# A helical minibinder against a Saccharothrix DUF4189 protein

The starting design is a 63-residue minibinder that lays its second helix across strands of a DUF4189 domain-containing protein from Saccharothrix. All structures and binding effects here are computed, not measured, and may be mistaken.

Target: MELVVGEGVGRIRTSGASGPNIFELTIASSGARIDASSLQCVDAEVAVCLVRGEVRGEVLGEVLVRRSGAWSRAQVPYLASGAYLALQDVNKDTVADVVAVQRACQAGADCSRWFAQVFSLTGGGGELGCTPVVRSAESLPGWPTVTPDPSDLRQCGA

Starting binder: QSELDKLYEERRKIAEDLAKKYGLNSKVYNDMKRIMYAAPKKMGKEEFKKLIEKFIEEYLKSQ

Here is the predicted structure of the unmutated complex.
């Protein structure tokens, strides 16, 4: 897996039994800033790579998943309005999940409320849940990393 | 850069106004912002608004 970044463009080159593939990084075309530290990969039977880029104080994430030797890109990028986006196997199914820290605010108001939203990358994908809303990011599970346990998760929006 | 910032500021305002109109919570608003970045850059303001309205309609049906 090799990240290649130019002005206004971003690509990721995969290697595998079926030969190299190149995926355009849609987050780069949206203006996300990407550098060498943007790439996080978890190597496992189902491998996952996340490319993170900052845009307007938020973080966008491009996700690539390797299943049965073939890489694919998630159709829609992930967003962390709280500027923290990372991979973790939260539900312990050996496939990394997406942990996105979100701001709990509407209408562009400055808000001091935070929660983590967790998305699975297994099966059809989907939302595993959300942590309770807290008044400081430091109160998120595992701070200064954000590492929720399944017991921290509730139905989002409840 | 400046043109891209203007595009996303305009889209953000549309999404915020619609989130207020329908009383949507912050989780749904953050999900809505994923659409803002995923939508083609050439999509016009009115077409983008309809895209967001469709997302909201589908969300409300699922409640």
């Amino acid at each position: 897996m090799e990240l290649v970044v130019g002005e206004g463009v971003g690509r990721i080159r995969t290697s595998g039994a079926s030969g190299p593939n190149i995926f355009e990084l849609t987050i780069a075309s949206s203006g996300a800033r990407i550098d060498a530290s943007s790439l996080q990969c978890v190597d496992a039977e189902v491998a996952v790579c996340l490319v993170r880029g900052e845009v307007r104080g938020e973080v966008l994430g491009e996700v690539l998943v390797r299943r049965s030797g073939a890489w694919s890109r998630a159709q829609v990028p992930y967003l962390a309005s709280g500027a923290y986006l990372a991979l973790q196997d939260v539900n312990k199914d050996t496939v990394a999940d997406v942990v996105a820290v979100q701001r709990a605010c509407q209408a562009g108001a400055d808000c001091s409320r935070w929660f983590a939203q967790v998305f699975s990358l297994t099966g059809g994908g989907g939302e595993l849940g959300c942590t309770p809303v807290v008044r400081s990011a430091e109160s998120l599970p595992g701070w200064p990393t954000v590492t929720p346990d399944p017991s921290d998760l509730r139905q989002c929006g409840a | 850069q400046s043109e891209l910032d203007k595009l996303y500021e305009e889209r953000r305002k549309i999404a915020e106004d619609l989130a207020k109109k329908y009383g949507l919570n912050s989780k749904v608003y953050n999900d809505m912002k994923r659409i803002m970045y995923a939508a083609p850059k050439k999509m016009g303001k009115e077409e983008f608004k309809k895209l967001i309205e469709k997302f909201i309609e589908e969300y409300l049906k699922s409640q």

Along helix 2, binder Asn30 hydrogen-bonds to target Ser81, while binder Arg34 and Tyr37 cover a largely hydrophobic patch that includes target Leu60, Val76 and Tyr78. Binder Lys27 and Lys33 form salt bridges with target Glu127 and Glu58, respectively. From helix 1, binder Asp5, Tyr8 and Glu9 gather around target Arg56.

Each variant is compared with the reference, the best design so far.

## Y29F and N30D

These swaps produce much weaker predicted binding. Binder Asn30 hydrogen-bonds to target Ser81 and the Arg103 backbone, whereas binder Tyr29 only grazes target Cys105. The variant has no reliable placement. Aspartate lacks the amide's hydrogen-bond donor, a plausible but unisolated cause.

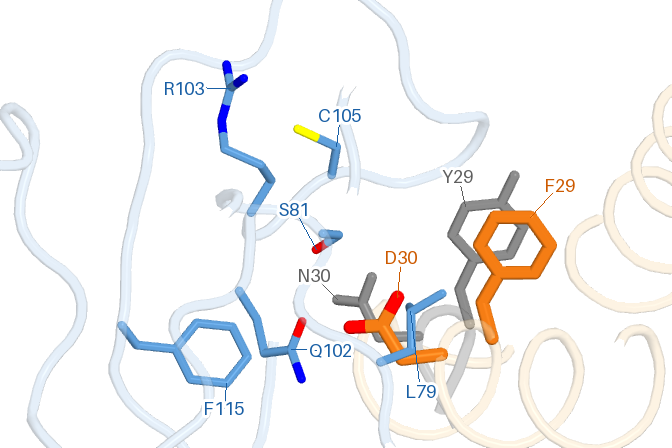
N30D and Y29F near target Ser81, Arg103 and Cys105, with old side chains gray, new ones orange and target residues blue. Dashes in these pictures mark polar contacts in a single prediction; the text counts only contacts that most of the models share.

## N25S and N30W

Once these swaps are introduced, the modelled interaction strengthens. Binder Trp30 keeps the hydrogen bonds to target Ser81 and Arg103 and adds packing against Ser81, suggesting that indole supplies more surface while retaining a donor. Binder position 25, in the loop, stays peripheral. Although binder Glu16 loses its hold on target Ala107 and Gly108, both swaps carry forward.

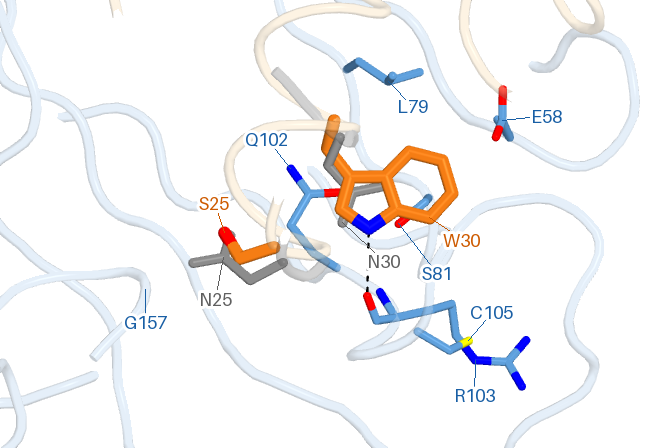
N30W and N25S with target Ser81, Gln102, Arg103 and Gly157.

## E16Q and R34D

In predicted binding, this variant is severely impaired. Binder Arg34 lies against target Val76 and Tyr78 and hydrogen-bonds to the Pro77 backbone; Asp34 instead meets target Tyr84 in a different pose. Binder position 16 has little contact to lose, so the short acid at 34 is the likelier cause.

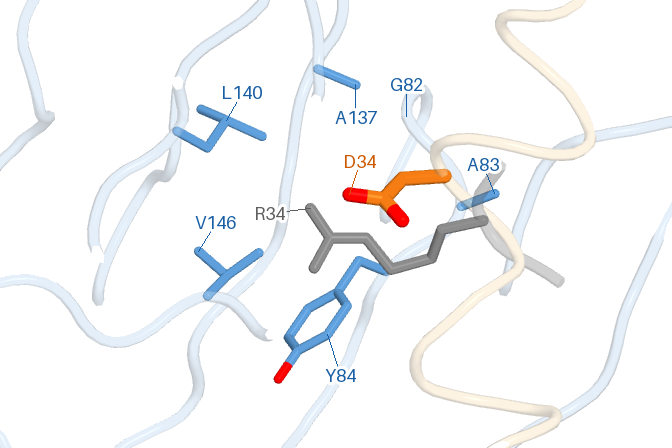
R34D near target Tyr84, with the old binder laid onto the new pose.

## S26D and R34D

This variant is expected to bind far less tightly than the reference. Binder Ser26 normally nestles against target Ala104 and Cys105, but no dependable arrangement emerges here. The recurrence of R34D adds to the suspicion against it, though charge at 26 may also cost.

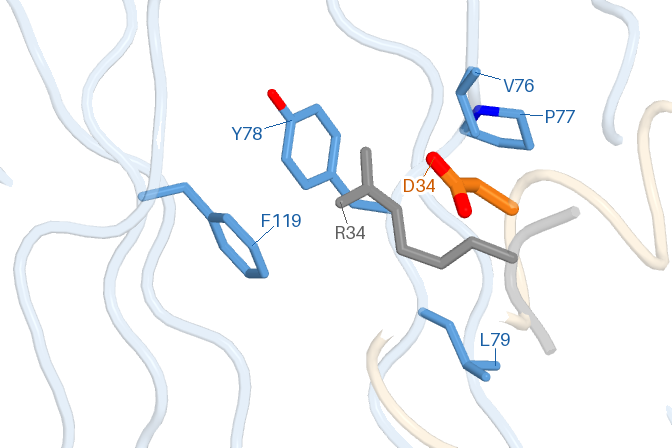
R34D near target Val76, Pro77 and Tyr78, with the variant laid onto the earlier pose.

## L24I and K27Q

This pair amounts to a large predicted setback, leaving the binder's position uncertain. Glutamine cannot reproduce binder Lys27's salt bridge to target Glu127. Binder Leu24 bonds to target Gln106 through its own backbone, whose loop geometry a β-branched isoleucine might disturb.

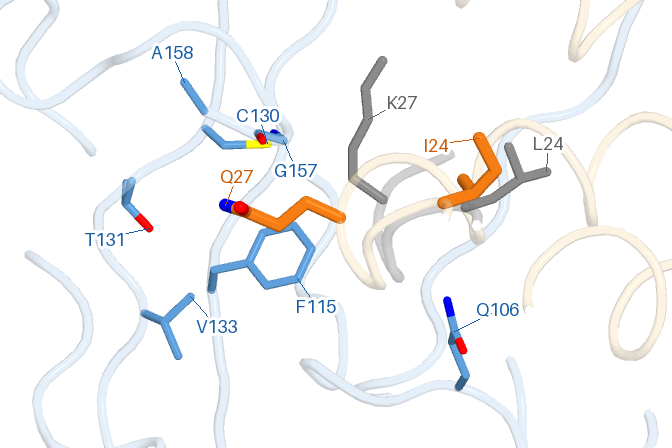
K27Q and L24I with target Gln106 and Phe115.

## K27S and Y29F

Placed in the reference, these swaps shift computed binding favorably, and both are kept. Binder Ser27 still touches target Phe115 but gives up Glu127 and Cys156. Binder Phe29 makes less contact with target Ala107 than tyrosine does, and binder Trp30 loses its bond to target Ser81. These losses do not explain the gain, but the result redirects earlier suspicion toward N30D and L24I.

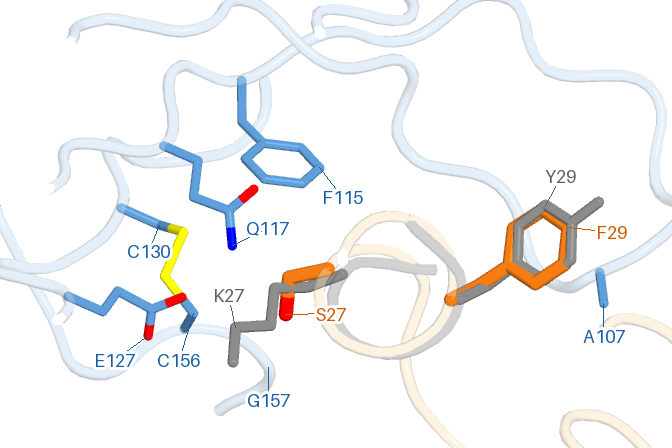
K27S and Y29F with target Ala107, Phe115 and Glu127.

## S27K and W30Y

What these swaps produce is essentially unaltered predicted binding. Binder Lys27 regains target Glu127, while binder Tyr30 hydrogen-bonds to target Ser81 and the Arg103 backbone and reaches Leu79. Another polar aromatic thus seems acceptable at 30, although the swaps could offset each other. The reference stands.

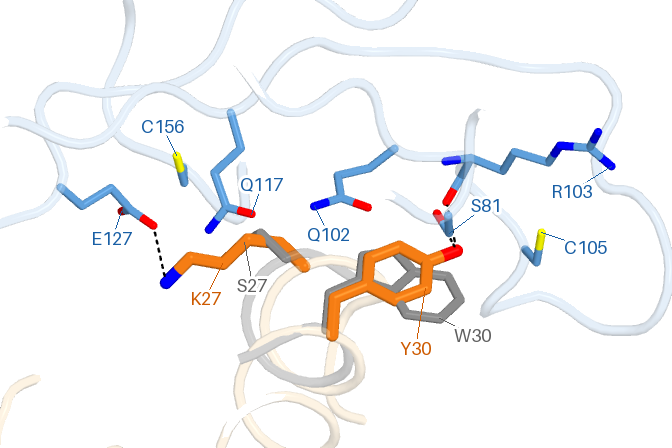
W30Y and S27K with target Ser81, Arg103 and Glu127.

## S26Y and Y37L

With these swaps in place, the modelled interaction weakens sharply, and no trustworthy pose remains. Tyrosine may be too bulky where binder Ser26 meets target Ala104 and Cys105. Leucine, in turn, may fail to span target Ser30 and Leu60 as binder Tyr37 does.

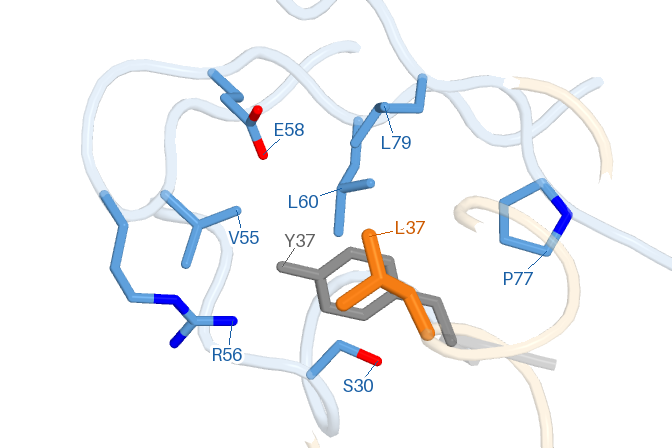
Y37L with target Ser30, Leu60 and Leu79.

## Y37T and K41R

Predicted binding is greatly impaired in this variant. Binder Thr37 keeps target Leu60 and adds Leu79 but loses Ser30. Binder Arg41 extends from target Ser29, the lysine's partner, to Ser30 and Gly31. The pose shifts and binder Tyr8 releases target Ser30, so the new contacts may come at the expense of overall seating.

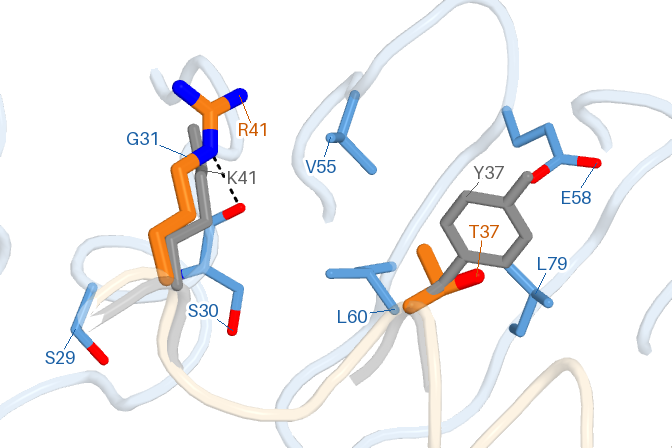
Y37T and K41R near target Ser29, Ser30 and Leu60, with the old binder laid onto the new pose.

## D5E and E16W

This variant is expected to bind about as tightly as the reference and is not kept. Binder Glu5 preserves the salt bridge to target Arg56. Binder Trp16 rests against target Cys105 and Gly108, where glutamate merely brushes Ala107. Extra surface at this edge apparently buys little.

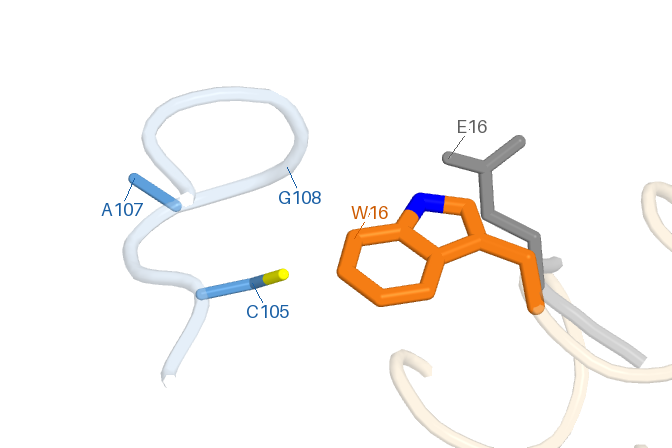
E16W with target Cys105, Ala107 and Gly108.

## F29A and K41R

The computed result is a major setback, with no well-defined complex. Binder Phe29 scarcely reaches target Ala107, but its ring may support the binder's own fold. Replacing binder Lys41, which bonds to the backbone of target Ser29, could also contribute, since both K41R variants fare badly.

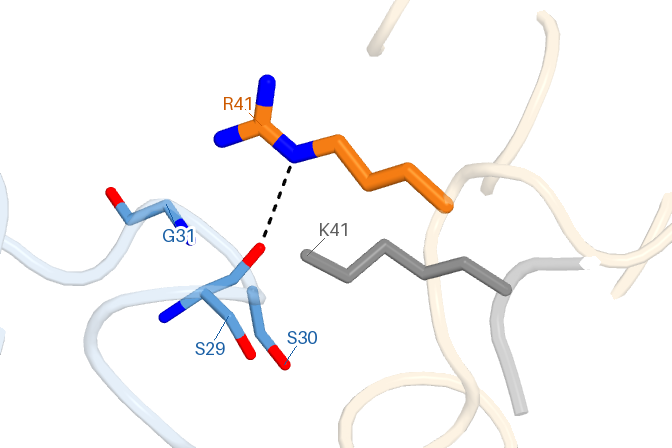
K41R with target Ser29, Ser30 and Gly31.

## L4F and Y8R

These swaps move predicted binding far in the unfavorable direction, and the docking becomes uncertain. In the reference, binder Leu4 and Tyr8 both touch target Ser30, with the tyrosine also hydrogen-bonding to it and leaning on target Arg56. Arginine at 8 would bring like charges together, a possible source of repulsion.

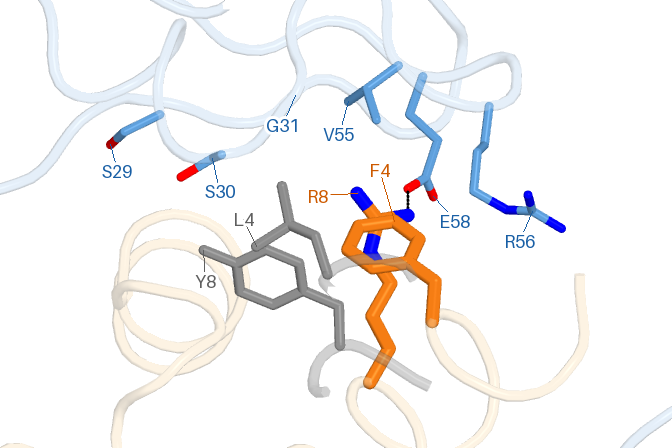
Y8R and L4F with target Ser30 and Arg56.

## W30Q and K41D

This pair produces weaker modelled binding. Binder Gln30 hydrogen-bonds to target Ser81 and retains Gln102 but lacks tryptophan's contacts with Arg103. Binder Asp41 lets go of target Ser29. Either loss could account for the decline.

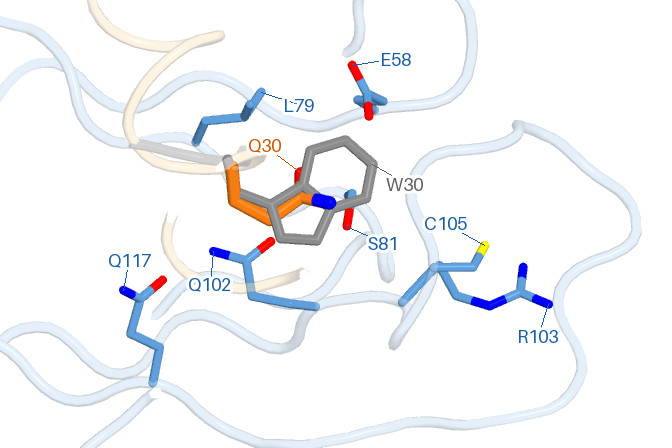
W30Q with target Ser81, Gln102 and Arg103.

## Y8I and E16M

Once these swaps are made, the predicted interaction weakens. Binder Ile8 still meets target Arg56 but, lacking tyrosine's reach and hydroxyl, loses target Ser30. Binder Met16 sits more fully against target Ala107, apparently without compensating.

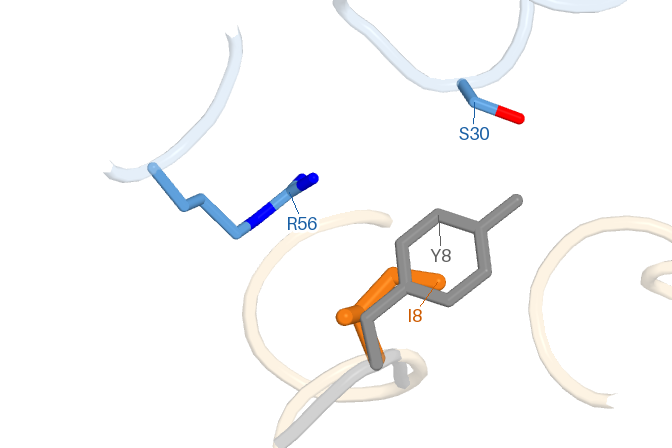
Y8I with target Ser30 and Arg56.

## A15V and K33L

In computed binding, this variant is improved, and both swaps carry forward. Binder Leu33 keeps the contact with target Leu79, now as a hydrophobic match, and surrenders the salt bridge to target Glu58. Binder Arg12 takes over that bridge, which may spare the cost of an unpaired charge. Binder position 15 has no persistent target contact before or after, though valine could help indirectly.

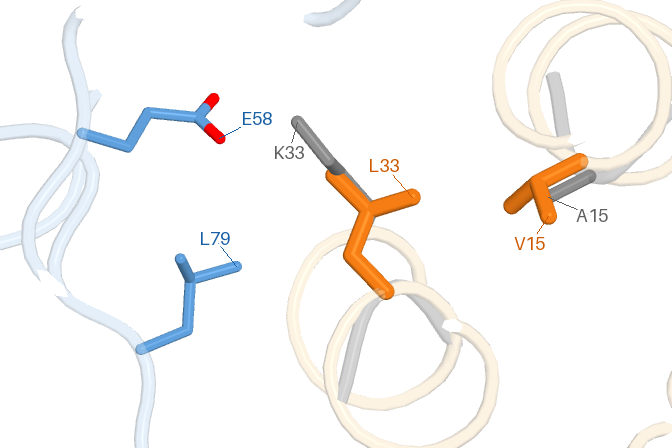
K33L and A15V with target Glu58 and Leu79.

## D5E and R34L

This variant is predicted to bind far less tightly than the reference. Binder Leu34 touches target Pro77, Tyr78 and Leu79 but loses Val76, Phe119 and the backbone hydrogen bond. Binder Glu5 only skims target Arg56, without the salt bridge. Since D5E is tolerated alongside E16W, losing arginine is the more probable cause.

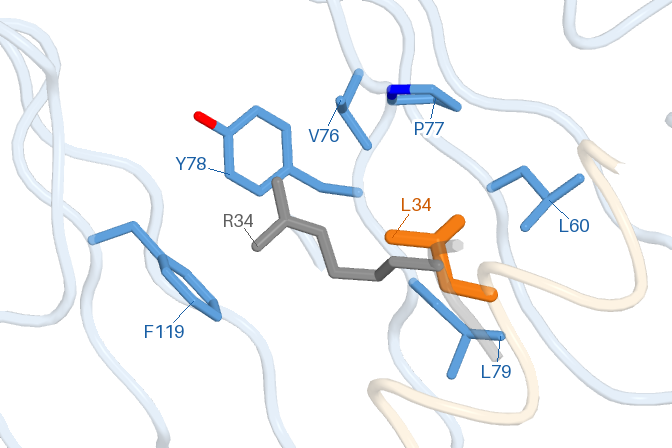
R34L with target Val76, Pro77, Tyr78 and Phe119.

## The final design and the target's preferences

The best design carries A15V, N25S, K27S, Y29F, N30W and K33L, and its predicted binding is far better than the starting design's, with a confidently modelled interface.

Final binder: QSELDKLYEERRKIVEDLAKKYGLSSSVFWDMLRIMYAAPKKMGKEEFKKLIEKFIEEYLKSQ

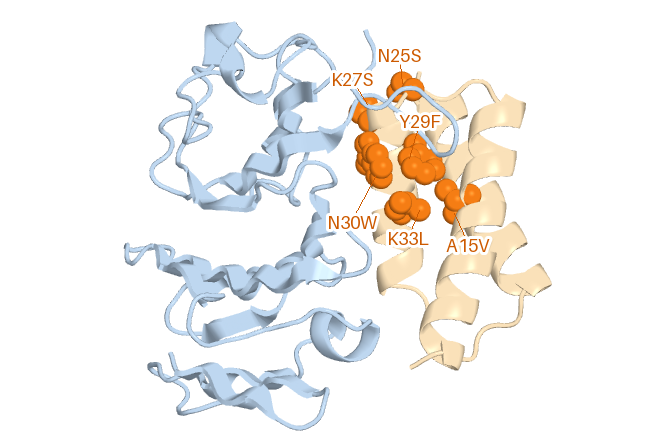
The final complex, with the target pale blue, the binder pale orange and side chains that differ from the start as orange spheres.

The predictions favor an interface carried by helix 2. Binder position 30 suits a hydrogen-bonding aromatic, tryptophan or probably tyrosine, against target Ser81, Gln102 and Arg103. Binder position 34 favors arginine, whose long chain covers target Val76 and Tyr78 while bonding to the Pro77 backbone. Nearby, binder Leu33 and Tyr37 match target Leu79 and Leu60. On helix 1, binder Tyr8 holds target Ser30, while an acid at 5 and Arg12 pair with target Arg56 and Glu58.

Because the swaps come in pairs, individual cautions remain inferences. The predictions favor keeping binder Leu24, a small residue at 26, a ring at 29 and Lys41. They disfavor aspartate at 30, aspartate or leucine at 34, and replacing the tyrosines at 8 and 37. A salt bridge from binder position 27 and extra bulk at 16 both appear dispensable.